Researcher: The target is an integrase from Bacteroidales: MIIKNLLAELELQLSDIAFSGLRNIQPVTLQKLEDLKHWMNELNMSEAIHLTDRFIDSVYAWQAGQTTLETVAANLCALEFYEKNIVNN

The starting nanobody is: AVQLQASGGGFVQPGGSLRLSCAASGFTISRYSMGWFRQAPGKEREFVSAISWSDGSTYYADSVKGRFTISRDNSKNTVYLQMNSLRAEDTATYYCAASKSTSDLRYRQEAIDYWGQGTQVTVSS

This is the structural model for those sequences.
Amino acid sequence: MIIKNLLAELELQLSDIAFSGLRNIQPVTLQKLEDLKHWMNELNMSEAIHLTDRFIDSVYAWQAGQTTLETVAANLCALEFYEKNIVNN
Amino acid sequence: AVQLQASGGGFVQPGGSLRLSCAASGFTISRYSMGWFRQAPGKEREFVSAISWSDGSTYYADSVKGRFTISRDNSKNTVYLQMNSLRAEDTATYYCAASKSTSDLRYRQEAIDYWGQGTQVTVSS
């Protein structure tokens, strides 16, 4: 498993979310992020898993009326910062 | 050859306690979120509790919050549900489940890959 390929796919999904907006996240995008967590697990990328899981959970929680869109946005930002820091290092 | 074996059910009076165990074989639970579900006769299976593989965060259905406690012991490959202050409405078959996604346990039962055999809990007045 190559980290560069994982990060490229993560960047693609984050870009898609940024383009479509937090209110319009597609189910297929969430499934692709779930698949990325399995890759991260195989690479022992525990912080990446934490951030991705927190984001996905907050999207489902928001859709269920259990949290705010501000929380979803904050979790997205945390995941984006993580991804950019790995790519730039 | 994945198996989840739930045990510890039985008869108990209202207000009593039971501890359910779910032992896993064929995989290690350290990389799986674990959950408990229950199904009363004539009702749909409902979420009871989950514990995240990534940070150990716990989640509970409102109907059991404050009374039930989920825990895990990775060294014994086992997850537990401590059930206190039991009520007649807690009567059900209890199932454990495993998923690499905590969100599947909480929001998407149809996506869960591994289910255990049930153990019967009967709270009789």

Modeller: All structures and binding effects here are predicted by computation rather than measured.

Researcher: Numbering sequentially along each chain, the first step changes the binder's T to D at position 28 in CDR1, plus S to G at position 99 and K to Y at position 100 in CDR3. What happens?

Modeller: Computed binding goes down. Neither the start nor this variant has a reliable placement on the target, so contacts cannot explain why.

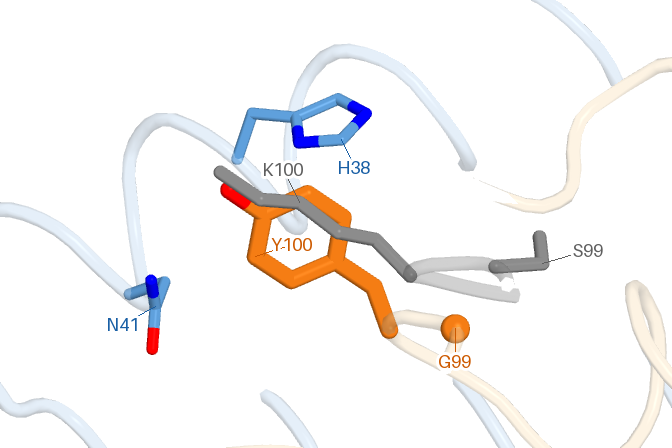
S to G at position 99 and K to Y at position 100, with old side chains gray, new ones orange and target H38 and N41 blue. Dashes in these pictures mark polar contacts in a single prediction; a bond that most other predictions lack is treated as absent in the text.

Researcher: What about R to Y at position 106, Y to R at position 107 and R to N at position 108, all in CDR3?

Modeller: Predicted binding is weaker than for the start. The aromatic ring shifts along the loop and one positive charge goes, but the binding geometry stays uncertain.

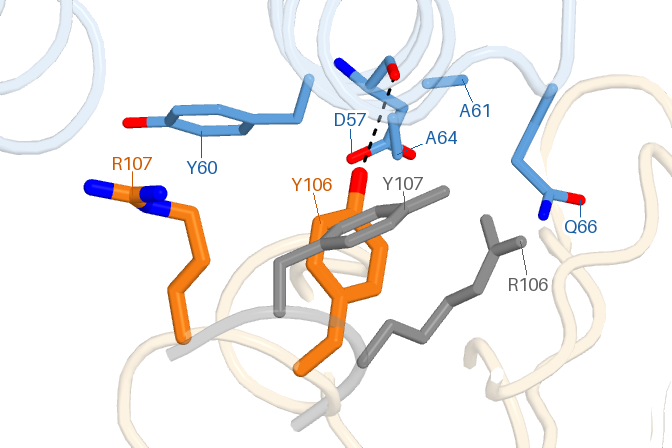
R to Y at position 106 and Y to R at position 107, with target D57 and Y60.

Researcher: And S to A at position 54 in CDR2, with S to I at position 103 and R to S at position 108?

Modeller: The modelled interaction gets weaker. Two hydroxyls and a charge are removed, with no trustworthy contacts to interpret.

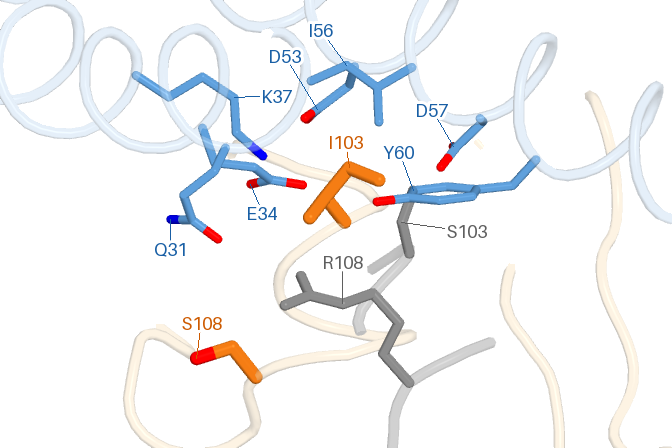
S to I at position 103 and R to S at position 108, with target E34, D57 and Y60.

Researcher: Next come R to D at position 31, S to R at position 54 and T to S at position 102.

Modeller: Computed binding goes down against the start. All three loops change, and the binder still has no clear site.

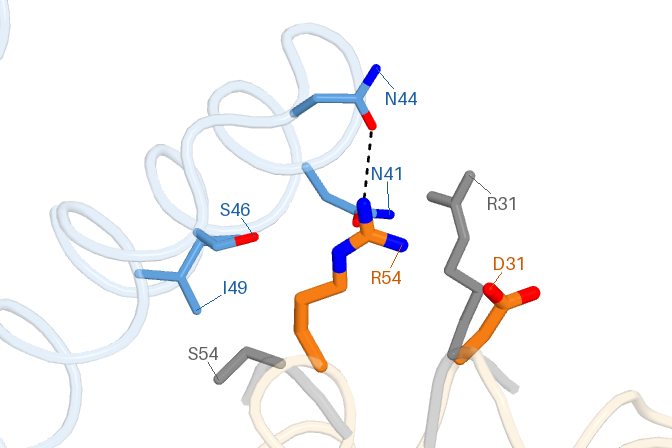
R to D at position 31 and S to R at position 54, old binder overlaid on the new pose, with target N41, N44 and I49.

Researcher: How do D to T at position 55 and S to L at position 103 fare?

Modeller: Predicted binding is weaker. CDR2 loses an acid and CDR3 gains a hydrophobic side chain, without a dependable placement emerging.

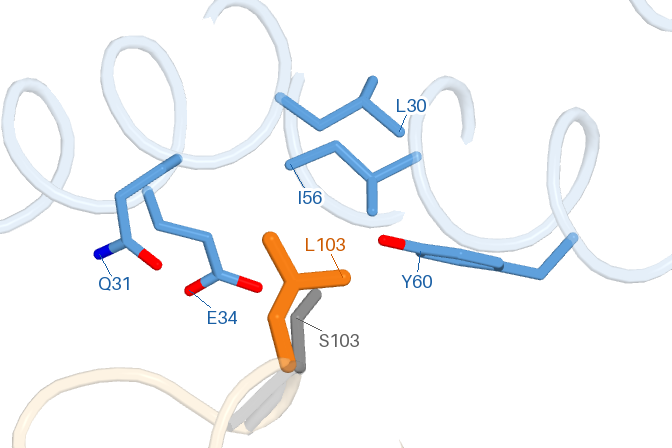
S to L at position 103, old binder overlaid on the new pose, with target E34, I56 and Y60.

Researcher: And D to H at position 55 with S to R at position 103?

Modeller: With these larger polar side chains, the modelled interaction also gets weaker. The geometry is too uncertain to suggest a cause.

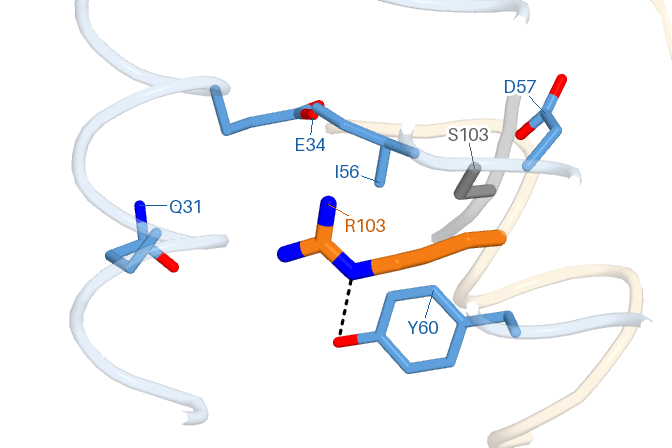
S to R at position 103, with target E34, D57 and Y60.

Researcher: What follows from S to I at position 52, S to T at position 101 and R to F at position 106?

Modeller: Computed binding goes down. CDR2 and CDR3 become more hydrophobic but find no convincing fit, so the start remains the running best.

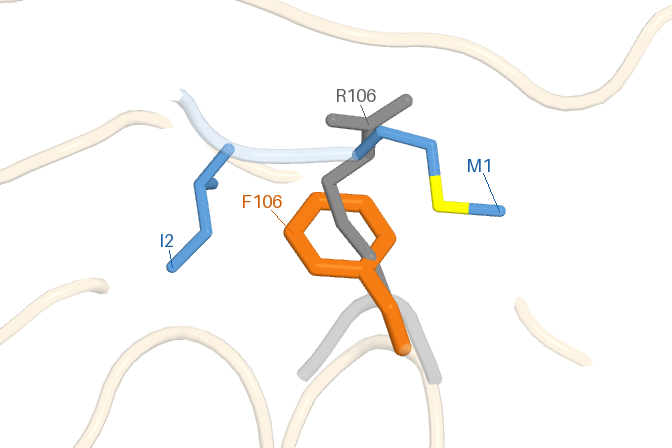
R to F at position 106, old binder overlaid on the new pose, with target M1 and I2.

Researcher: What about R to T at position 31, S to R at position 52 and S to N at position 101?

Modeller: Predicted binding is stronger, and the binder now has a credible placement on a helical surface. Its R52 rests against target D53 and forms salt bridges with D53 and D57, which plausibly outweigh the nearby positive charge of target K37. Binder N101 lies against target E34, while T31 only grazes target H38 and N41. No edit can be credited alone, and all three enter the running best.

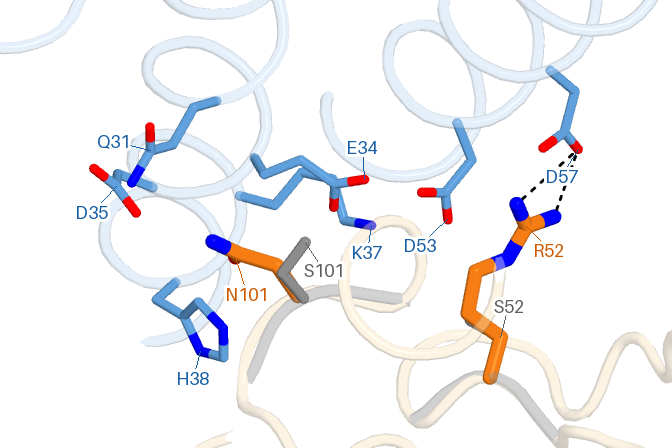
S to R at position 52 and S to N at position 101, old binder overlaid on the new pose, with target E34, K37, D53 and D57.

Researcher: On that design, the next step makes W to R at position 53 and R to Y at position 108.

Modeller: Computed binding goes down sharply, and the placement becomes unreliable. Binder W53 had been lying against target K37, H38 and N41, whereas R108 only brushed target Q31. Losing the broad tryptophan ring is the likelier cause, though the edits are not separated.

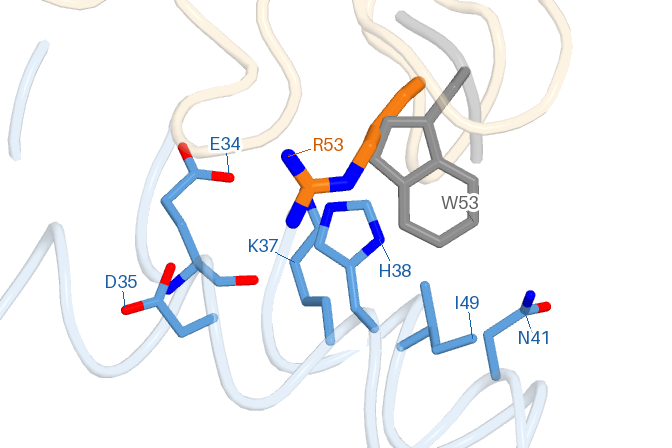
W to R at position 53, variant overlaid on the earlier pose, with target K37, H38 and N41.

Researcher: How about W to F at position 53, N to Y at position 101 and S to H at position 103?

Modeller: The modelled interaction gets much weaker, again without a clear fit. In the running best, binder W53 meets target K37, H38 and N41, N101 meets target E34, and S103 meets target Y60. Phenylalanine may cover too little surface, or tyrosine may crowd E34, but this step cannot assign the loss.

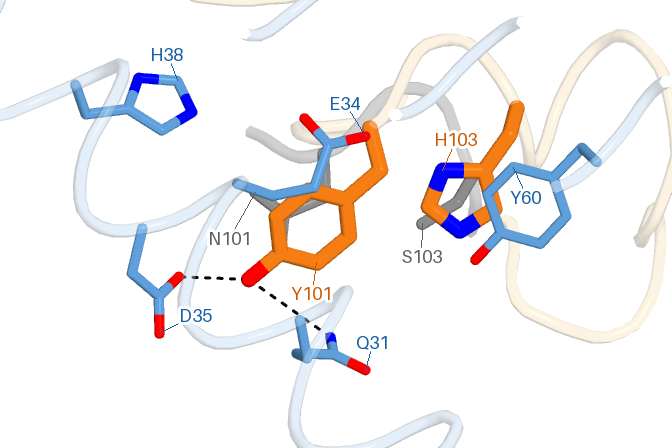
N to Y at position 101 and S to H at position 103, with target E34, H38 and Y60.

Researcher: And D to N at position 104 alone?

Modeller: Predicted binding is essentially unchanged. Neither side chain keeps a steady contact with the target, so this CDR3 charge seems to matter little. The running best keeps D104.

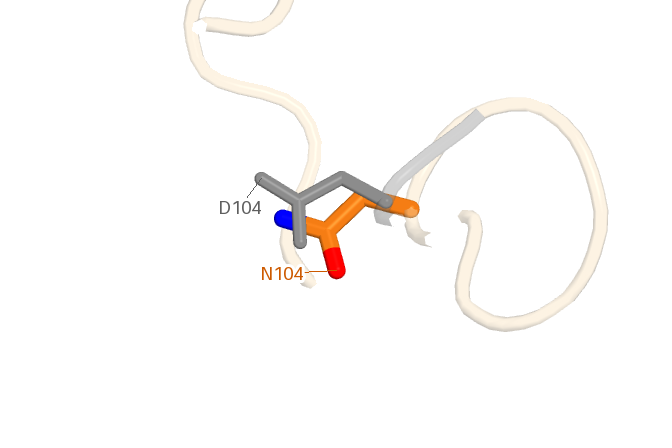
D to N at position 104, with no target residue close enough to draw.

Researcher: What do T to S at position 102 and S to H at position 103 do?

Modeller: Computed binding goes up, and both are carried forward. Where binder T102 only skimmed target E34, S102 hydrogen-bonds to it, including through a backbone bond. H103 keeps the contact S103 had with target Y60, adds contact with I56 and D57, and hydrogen-bonds to E34 and D57. Histidine offers both a flat ring and polar nitrogens, which seems to suit this mixed acidic and hydrophobic patch.

Elsewhere, binder R106 gains a salt bridge with target D57, and R108 settles against target Y60. The two edits share the credit, but the result suggests that H103 was not the main problem when it accompanied F53 and Y101.

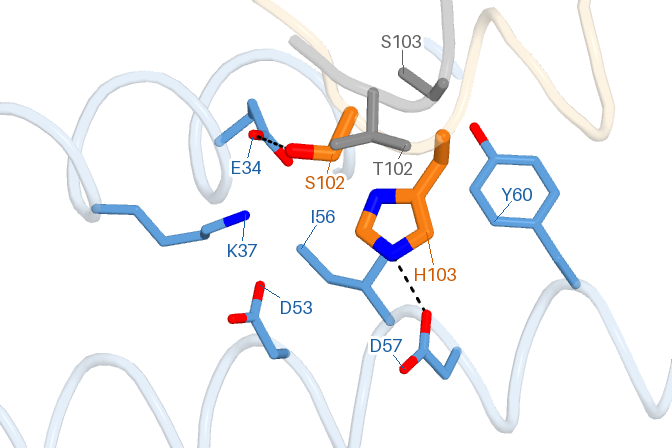
T to S at position 102 and S to H at position 103, with target E34, I56, D57 and Y60.

Researcher: Then comes S to I at position 102.

Modeller: Predicted binding is weaker, so S102 stays. Its hydrogen bonds to target E34 give way to a glancing contact. Neighbouring H103 loses its bonds to target E34 and D57 and its contact with I56, while binder R52 comes near the like charge of target K37. New hydrogen bonds from binder S54 to target K37 and from H103 to target Y60 apparently do not compensate. A branched, nonpolar side chain probably disturbs how the loop sits.

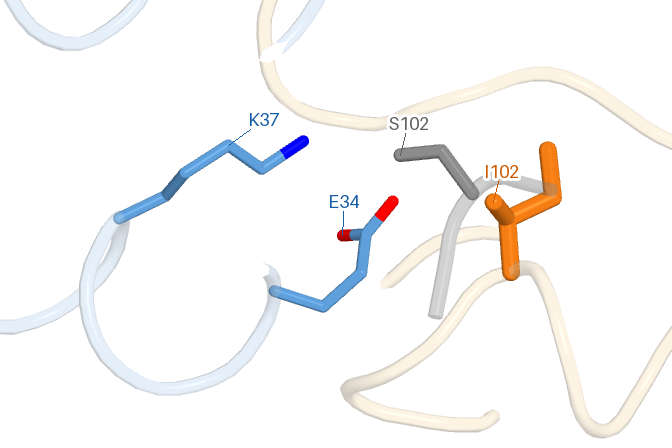
S to I at position 102, with target E34 and K37.

Researcher: And S to H at position 102 with H to I at position 103?

Modeller: The modelled interaction gets far weaker, and the binder has no dependable placement. Both residues that bonded to target E34 are replaced. Isoleucine's side chain cannot reproduce the hydrogen bonds of H103, and histidine may be too large at 102. Either or both could be responsible.

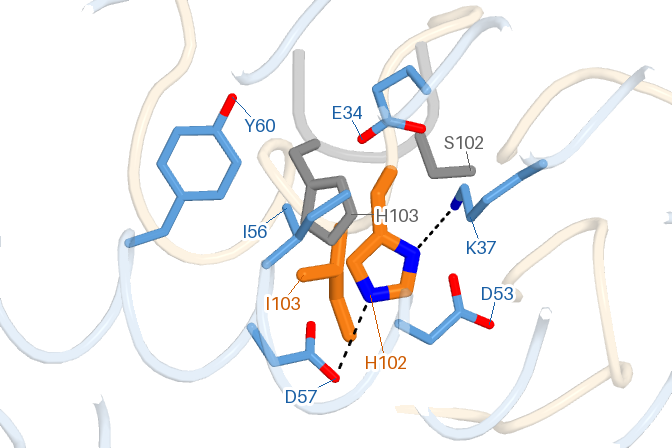
S to H at position 102 and H to I at position 103, with target E34, I56, D57 and Y60.

Researcher: Back in CDR2, what does S to D at position 54 do?

Modeller: Computed binding holds about level, and S54 is kept. The serine hydrogen-bonds to target D53. Aspartate instead touches target K37 and I49 and forms a salt bridge with K37, but puts its negative charge beside D53. Attraction and repulsion may roughly cancel. Binder H103 also switches a hydrogen bond from target D57 to D53.

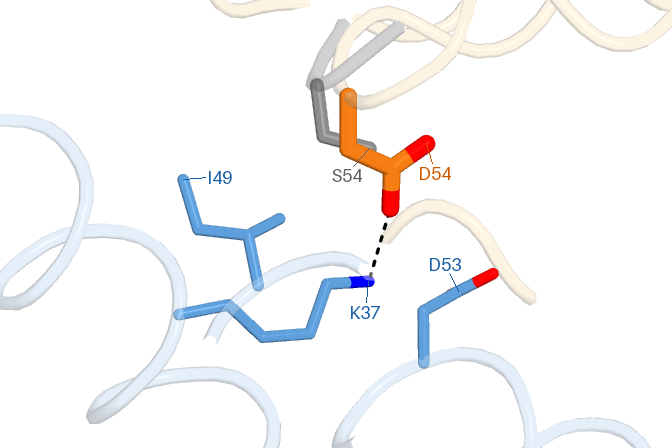
S to D at position 54, with target K37, I49 and D53.

Researcher: What about K to S at position 100 in CDR3?

Modeller: Predicted binding is much stronger, and the edit joins the running best. Binder K100 had a backbone hydrogen bond to target H38 and also leaned against it; S100 keeps only the bond. Packing is also lost between binder H103 and target D57, and between binder R108 and target Y60, so the contacts do not explain the gain. Possibly a long, charged lysine is costly to accommodate beside H38, and serine preserves the bond without that cost.

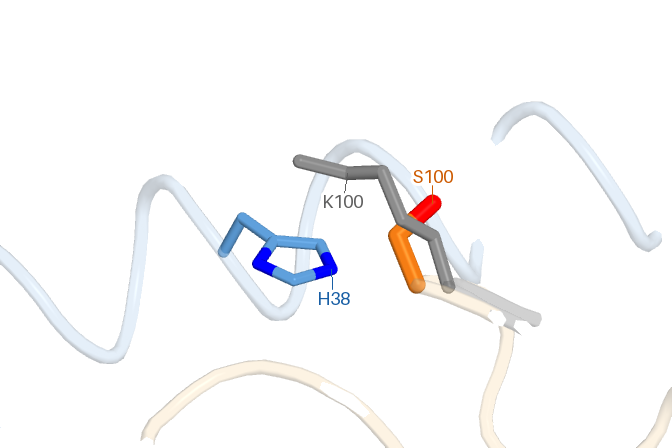
K to S at position 100, with target H38.

Researcher: And Y to L at position 107?

Modeller: Computed binding goes down steeply, so Y107 stays. The tyrosine rests against target Y60, whereas leucine makes no lasting target contact. Binder S102 also loses its backbone bond to target E34 and a hydrogen bond it has by now to K37. The contact between aromatic rings may therefore help position the rest of CDR3.

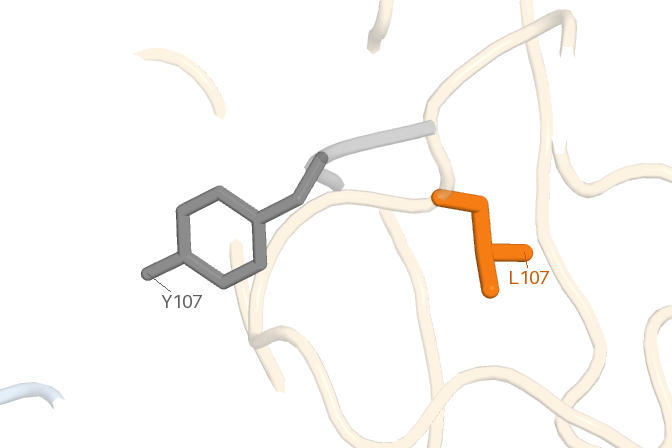
Y to L at position 107, old binder overlaid on the new pose, with no target residue close enough to draw.

Researcher: Which design is best overall?

Modeller: The one carrying T31, R52, S100, N101, S102 and H103, whose predicted binding is far stronger than that of the start: AVQLQASGGGFVQPGGSLRLSCAASGFTISTYSMGWFRQAPGKEREFVSAIRWSDGSTYYADSVKGRFTISRDNSKNTVYLQMNSLRAEDTATYYCAASSNSHDLRYRQEAIDYWGQGTQVTVSS

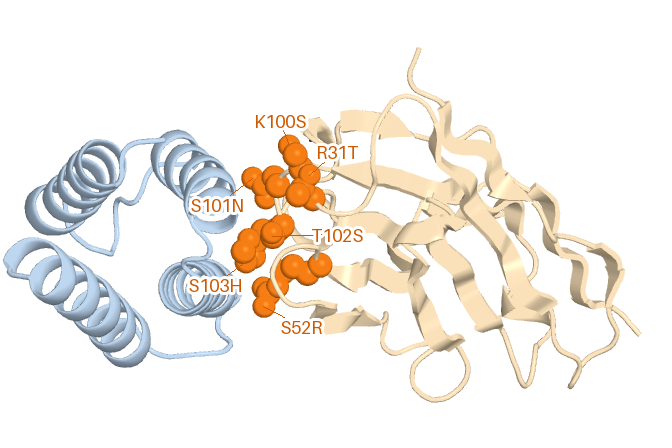
The whole final complex, target pale blue and binder pale orange, with side chains that differ from the start as orange spheres.

Researcher: What does this target want from a binder?

Modeller: The predictions favor an interface carried by CDR2 and CDR3. In CDR2, that means arginine at 52 to pair with target D53 and D57, and tryptophan at 53 across target K37, H38 and N41, although neither was changed alone. Position 54 accepts serine or aspartate.

In CDR3, they favor small, neutral serine over lysine at 100, beside target H38. Binder N101 supplies an amide near target E34 and hydrogen-bonds to Q31. A small polar residue suits 102, bonding to target E34 and K37, and histidine at 103 bonds to target E34 and D57 while touching I56 and Y60. Tyrosine at 107 provides a ring against target Y60, while the charge at 104 appears dispensable.

The predictions argue against bulky side chains at 102, leucine in place of the ring at 107, and the combinations tried that replace W53 or H103.